Interviewer: This site sets charged side chains beside small hydrophobic ones, across helices and a short loop, so a binder has to satisfy both kinds at close quarters. It belongs to the putative HTH-type transcriptional regulator YdcR from Pseudonocardiaceae, and the binder is an antibody Fv.

The target sequence is: MDANTAGMAVYERVAESIREDIRAGVLKPGDKLPGNRDLAEKYDVALGTAQKALRRLQDDGWLTATPAVGVFVNELPAETDRLDVAAELRELRQAVADLTERVQRIEEGTGES

The starting design is: VH: QVQLQESGPGLVKPSETLSLTCTVSGFPVGERSWHWVRQAPGKGLEWLGVIFMTRSTEYNTPFTSRLTISVDTSKNQFSLKLSSVTAADTAVYYCARLNSGLLSHWGQGTLVTVSS VL: EIVLTQSPDFQSVTPKEKVTITCRASQSVEDELHWYQQKPDQSPKLLIKHASTLESGIPSRFSGSGSGTDFTLTINSLEAEDAATYYCQQIFTDQTTFGQGTKLEIK

Structure prediction before any mutation:
Amino acid sequence: MDANTAGMAVYERVAESIREDIRAGVLKPGDKLPGNRDLAEKYDVALGTAQKALRRLQDDGWLTATPAVGVFVNELPAETDRLDVAAELRELRQAVADLTERVQRIEEGTGES
Amino acid sequence: QVQLQESGPGLVKPSETLSLTCTVSGFPVGERSWHWVRQAPGKGLEWLGVIFMTRSTEYNTPFTSRLTISVDTSKNQFSLKLSSVTAADTAVYYCARLNSGLLSHWGQGTLVTVSS
Amino acid sequence: EIVLTQSPDFQSVTPKEKVTITCRASQSVEDELHWYQQKPDQSPKLLIKHASTLESGIPSRFSGSGSGTDFTLTINSLEAEDAATYYCQQIFTDQTTFGQGTKLEIK
């Protein structure tokens, strides 16, 4: 079990499951989510829990509710931020490695003069 | 064809831990939410808690410090542990399955008596 | 916590009469209010789901109505086999609750 989910409230686990589906492309920008009751059934949670999860996702910019039409997946700056963490760590590690090499060359080069 | 059966000791001493197991037949225990409900003699139904498919739990507020619900998928069972029991914990204990937001399947219940 | 208060606690009724049991929630549960029947020494049995939908296999003399905070279970022509205790339950929150129960007896 993932340590990130061990202490989460139930509605937060539902919200995170939906974020994972969005990040994985199972739910795409512009897709319409199932209604509140269908989501509650899918995740086997109370209706109010599903509503709270969707509200959290709307508040955090993942979804937009369109009155009388439905709830839709947004275009994802937040998806880019989430997916980029591992890539940014790789880039930072590479930059640190490159800088370390450059510092070593400077330290060796200062003995030239 | 889903069947639920409670099992465990019928007598528990005060201050000890009450342990019950619900054996599930005809359905994978990991694919639904599972509830414990109890009923003291001559009293109404009291919800104790639920374990969700995500393995998150919710407990009725008076029980949050004493109650643990868990799942064992290898045995297709879920379990209840209630610590520090008193005579007030004497009850028939039911396990139940949530399906489509409803407690539609119940075990037969098992009486647990808390007595010296 | 959402408290469910049933009324009456007890009712002695004559066969063929109409029986009405009410359930009031301390805050809105929308239509996530369900009714159960429990006969002596038996597990609870689901009767009505989502306030008004009859569960499969339940006689049509049972009906439910209401939304929000005020709910009613009706038995339109009571039969002897309907002597039981009836519970409402909300599953609008993950902290689900039961009403205290209404016991029906046959005169």

How should I read the comparisons?

Designer: Every structure and binding effect here is computed, and none is measured. Each variant is compared with the reference, meaning the best design so far. Binder residues are marked heavy or light, and numbering runs sequentially along each chain.

Interviewer: Tell me whether heavy S33D raises, lowers or preserves binding.

Designer: It lowers predicted binding. Heavy S33, in CDR-H1, hydrogen bonds with the side chain and backbone of target D44. With aspartate, the complex has no reliable placement, plausibly because the neighbouring negative charges repel.

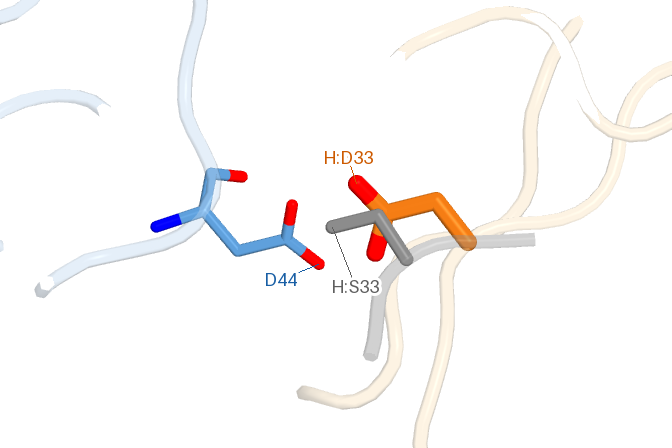
Heavy S33D beside target D44, with the old side chain gray, the new one orange and the target blue. The close-ups each come from a single predicted structure, whose polar contacts are dashed; the text counts only contacts that most of the models share.

Interviewer: Does heavy S56Y improve or worsen binding?

Designer: Neither; it looks neutral in the prediction, so serine stays. This CDR-H2 serine rests against target R13. Tyrosine keeps that contact and adds a hydrogen bond, but the backbone of heavy T54 loses its own bond to that arginine, which may cancel the gain.

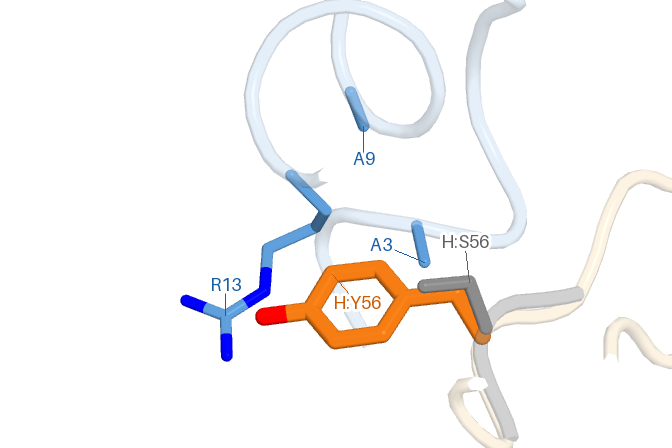
Heavy S56Y near target A3, A9 and R13, with the old binder laid onto the new pose.

Interviewer: Is the light D94F variant an upgrade or a downgrade?

Designer: A large predicted downgrade. Light D94, in CDR-L3, hydrogen bonds to the backbone of target A46 and to target T49, which it also lies against. Phenylalanine leaves the binding arrangement uncertain. Its ring cannot make those bonds and may be too bulky here.

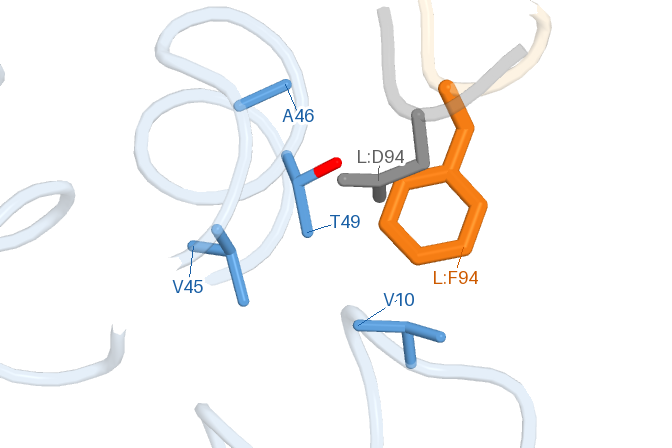
Light D94F laid onto the earlier design's pose, near target V10, V45, A46 and T49.

Interviewer: Does heavy S33N raise, lower or preserve binding?

Designer: It is expected to preserve it, and serine stays. Asparagine keeps the hydrogen bonds to target D44 and adds packing there. Meanwhile heavy F52 loses touch with target V45, and heavy T54 and S56 with target R13. Since asparagine is about the size of aspartate, the earlier penalty probably reflects charge.

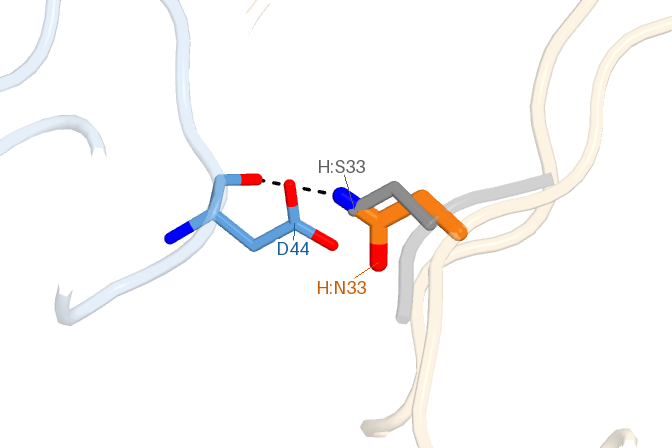
Heavy S33N beside target D44.

Interviewer: Can you tell me whether heavy T54D improves or worsens binding?

Designer: It improves predicted binding, and this variant becomes the reference. The CDR-H2 threonine reaches target R13 through a backbone hydrogen bond, whereas aspartate forms a salt bridge with it. Pairing opposite charges seems to outweigh the loss of heavy S56's packing against the same arginine.

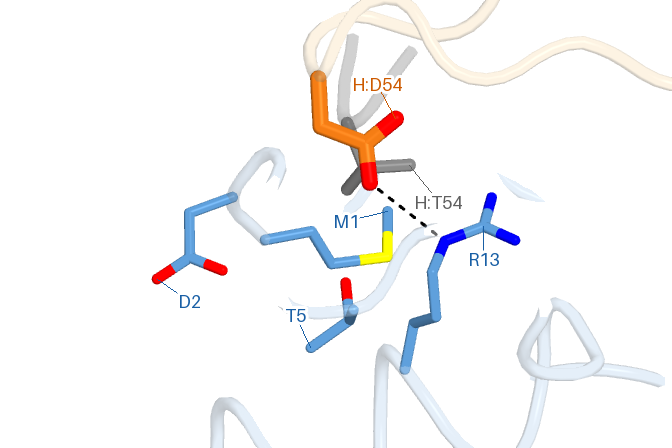
Heavy T54D with target M1, D2, T5 and R13.

Interviewer: For binding, is light H50D an upgrade or a downgrade?

Designer: A steep downgrade, as modelled. Light H50, in CDR-L2, lies against target R37 and hydrogen bonds to it. Aspartate holds no consistent contact, and the binder shifts on the target. An acid near arginine sounds attractive, but light D31 and E32 already pair with it, so another may crowd in too much negative charge while removing the ring's packing.

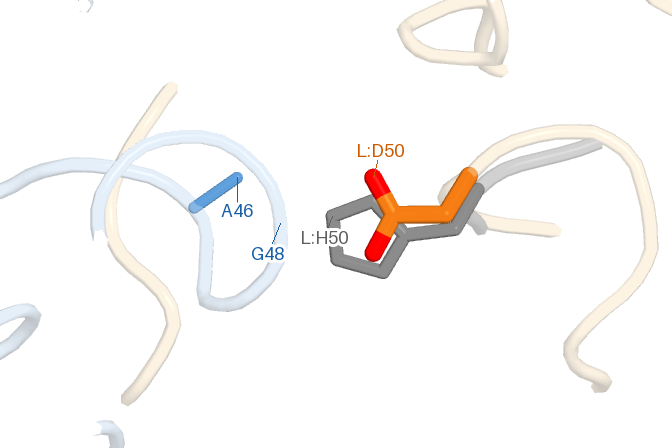
Light H50D with target A46 and G48, the old binder laid onto the new pose.

Interviewer: Would light T93P raise, lower or preserve binding?

Designer: It sharply lowers computed binding. The threonine only grazes target A46, so its direct contact does not explain why the proline variant lacks a dependable pose. Proline restricts the backbone and may distort CDR-L3 between light F92 and D94, which both bond to the target.

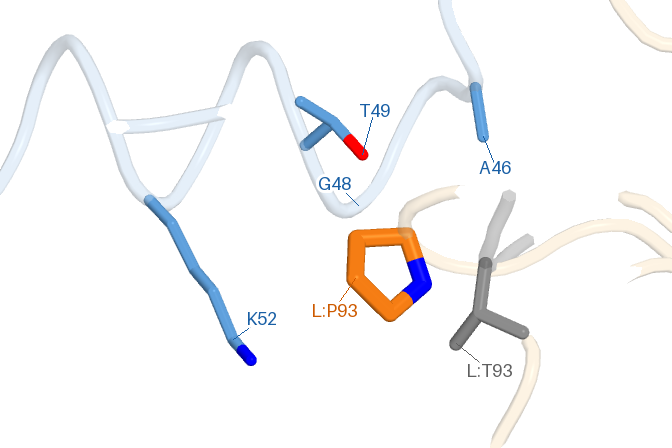
Light T93P laid onto the earlier design's pose, near target A46, G48, T49 and K52.

Interviewer: Can you tell me whether heavy F52L improves or worsens binding to the target?

Designer: It worsens it, by the prediction. Heavy F52, in CDR-H2, spans a hydrophobic patch formed by target V10 and V45. Leucine reaches only V10. Heavy E58 also gains packing on that valine, but apparently cannot make up for the ring's lost reach.

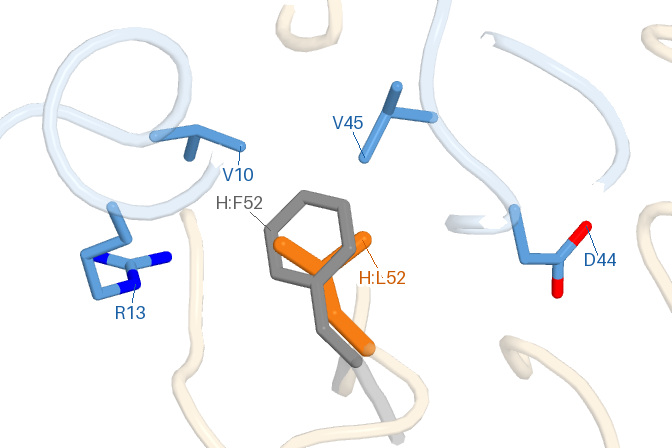
Heavy F52L among target V10, R13, D44 and V45.

Interviewer: And is heavy F52W an upgrade or a downgrade?

Designer: A large computed downgrade. The phenylalanine's fit against target V10 and V45 gives way to a complex that cannot be placed with confidence. Tryptophan is also aromatic, so I infer that its larger ring system does not fit the space.

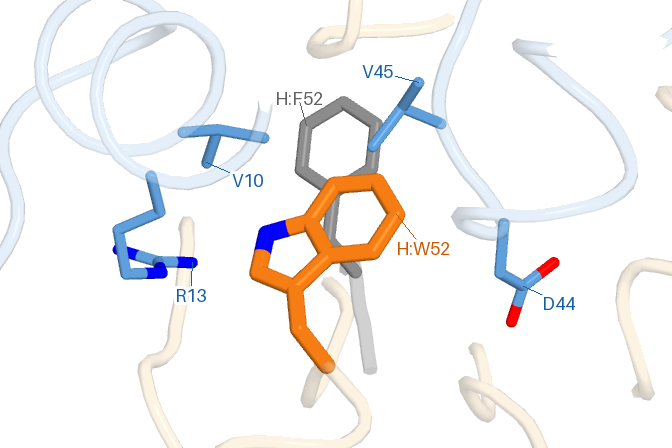
Heavy F52W among target V10, R13, D44 and V45.

Interviewer: Tell me whether light D31E raises, lowers or preserves binding.

Designer: It preserves predicted binding, and aspartate stays. Light D31, in CDR-L1, forms a salt bridge with target R37. The longer glutamate makes no lasting contact, and light H50 stops packing against that arginine. These losses do not explain the even result, though light E32 may supply enough charge pairing.

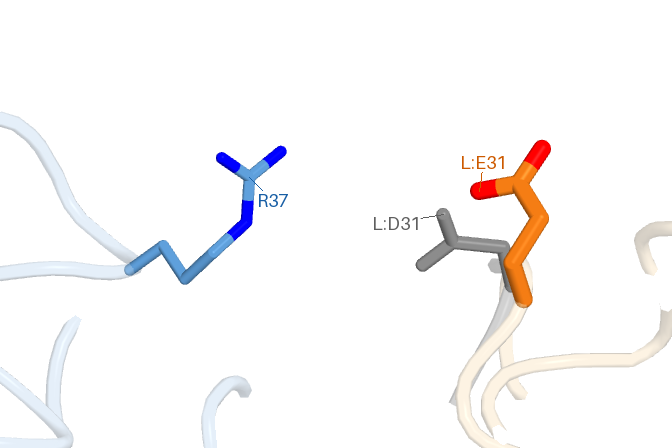
Light D31E beside target R37.

Interviewer: Does heavy F52E improve or worsen binding?

Designer: It is predicted to worsen it greatly. The ring covering target V10 and V45 is gone, and no trustworthy arrangement emerges. Burying a carboxylate against valines would cost it its surrounding water and offer no polar partner in return, which is a likely cause.

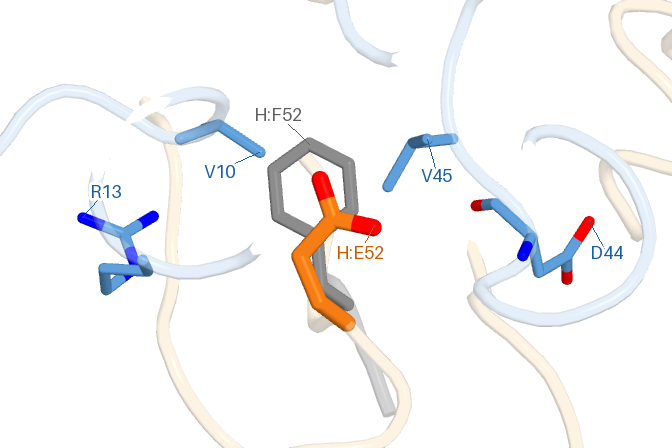
Heavy F52E among target V10, R13, D44 and V45.

Interviewer: Is heavy R32K an upgrade or a downgrade?

Designer: Neither; the prediction is a sideways move, so arginine remains. Either residue at this CDR-H1 position only brushes target D44. Exchanging positive side chains at so marginal a contact seems to matter little.

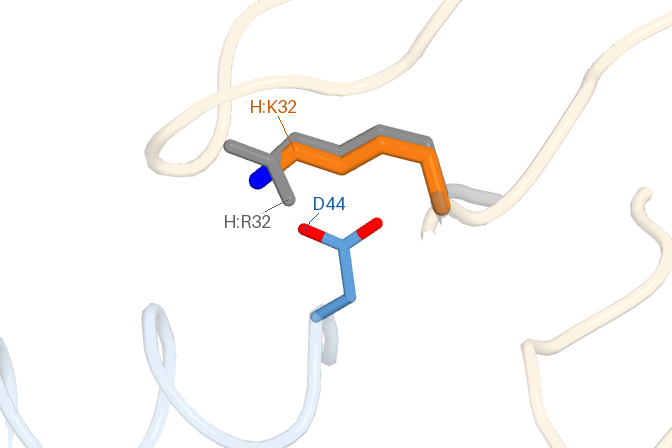
Heavy R32K beside target D44.

Interviewer: Does heavy L98G raise, lower or preserve binding?

Designer: It raises modelled binding and joins heavy T54D in the reference. The CDR-H3 leucine presses against target D44, while glycine hardly reaches it. However, heavy S100 gains a hydrogen bond to the backbone of target A40 and bonds through its own backbone to target D44. Heavy S56 regains packing with target R13, though heavy S33 loses its bond to the target D44 backbone. Less bulk and more flexibility may let CDR-H3 settle closer.

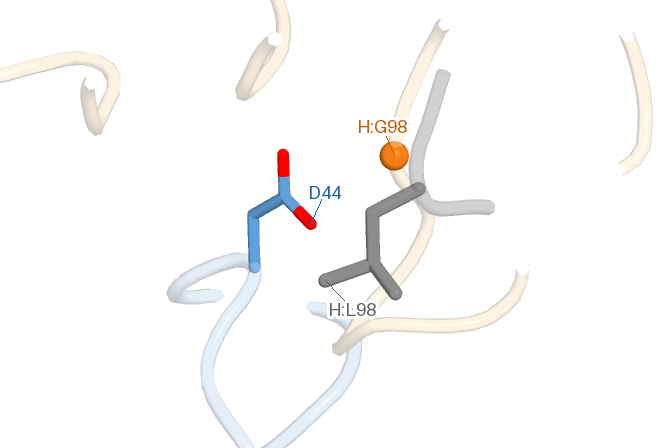
Heavy L98G beside target D44.

Interviewer: Can you tell me whether heavy G98K improves or worsens binding?

Designer: It worsens expected binding, so glycine stays. Where glycine skims target D44, lysine also skims V45 and A46, without a firm contact. Heavy S100 loses its hydrogen bonds to target A40, D44 and V45. As with leucine, a large side chain here seems to obstruct a neighbour's bonding.

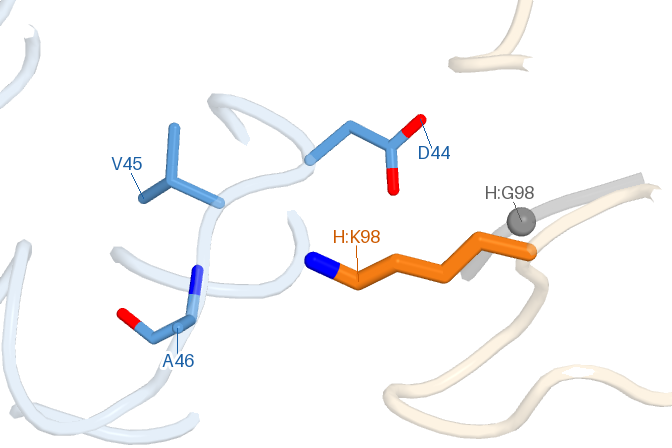
Heavy G98K with target D44, V45 and A46.

Interviewer: For binding, is heavy M53L an upgrade or a downgrade?

Designer: A predicted upgrade, and it is carried into the reference. Just before the substitution, this CDR-H2 methionine lies against target Y43 alone, while leucine contacts target D44 too. Its branched, less flexible side chain may fit more snugly where the target's helix turns into the loop.

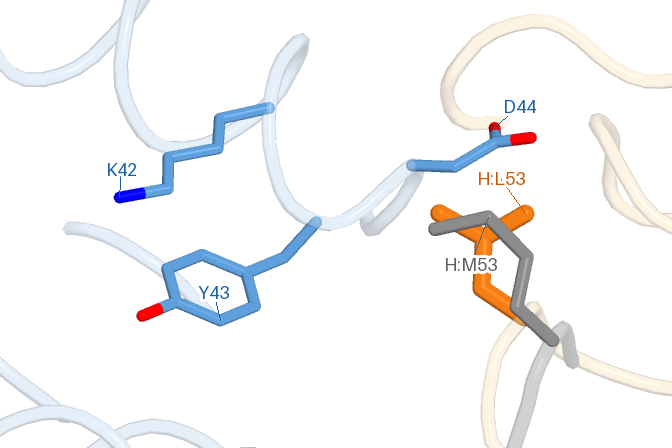
Heavy M53L with target K42, Y43 and D44.

Interviewer: Would light F92N raise, lower or preserve binding?

Designer: It lowers predicted binding. Light F92, in CDR-L3, lies across target L47, G48 and Q51, and its backbone hydrogen bonds to that of G48. Asparagine keeps the backbone bond but loses the packing, which suggests that the ring's broad surface contributes in its own right.

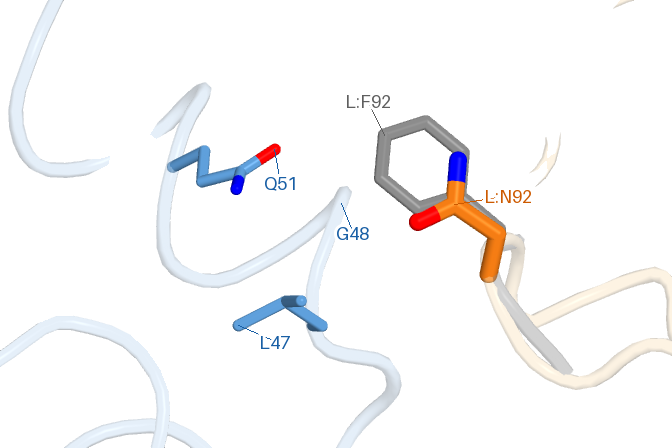
Light F92N with target L47, G48 and Q51.

Interviewer: Which design comes out best overall?

Designer: The one carrying heavy M53L/T54D/L98G, with the light chain unchanged. It is predicted to bind far better than the start, and its interface is modelled with confidence.

Its sequence is: VH: QVQLQESGPGLVKPSETLSLTCTVSGFPVGERSWHWVRQAPGKGLEWLGVIFLDRSTEYNTPFTSRLTISVDTSKNQFSLKLSSVTAADTAVYYCARGNSGLLSHWGQGTLVTVSS VL: EIVLTQSPDFQSVTPKEKVTITCRASQSVEDELHWYQQKPDQSPKLLIKHASTLESGIPSRFSGSGSGTDFTLTINSLEAEDAATYYCQQIFTDQTTFGQGTKLEIK

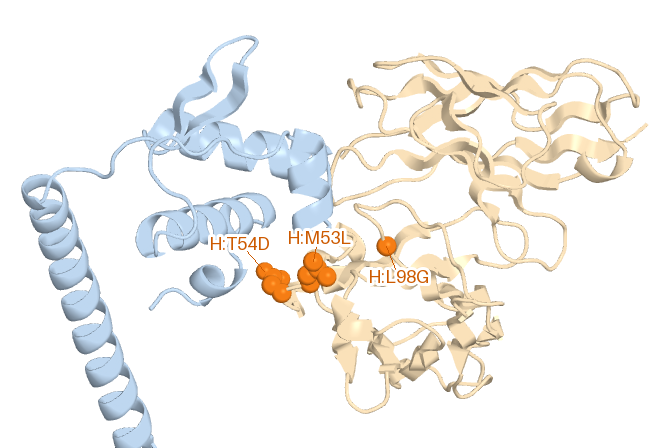
The whole final complex, with the target pale blue, the binder pale orange and the side chains changed by heavy M53L/T54D/L98G as orange spheres.

Interviewer: So what does this target want from a binder?

Designer: The predictions favor close hydrogen bonding around the target loop from D44 to A46. That means a neutral polar residue at heavy 33, aspartate at light 94, and glycine at heavy 98, which appears to leave heavy S100 room to bond. They also favor hydrophobic side chains of matching shape: phenylalanine at heavy 52 over target V10 and V45, leucine at heavy 53 against target Y43 and D44, and phenylalanine at light 92 across target L47, G48 and Q51.

Acids are favored where they can reach an arginine, as heavy D54 does with target R13. Target R37 is already served by light D31, E32 and H50, and that histidine is worth keeping. Heavy 32, heavy 56 and light 31 tolerate the substitutions tried. The predictions argue against an acid at heavy 33, heavy 52 or light 50, leucine or tryptophan at heavy 52, bulk at heavy 98 or light 94, a small polar residue at light 92, and proline at light 93.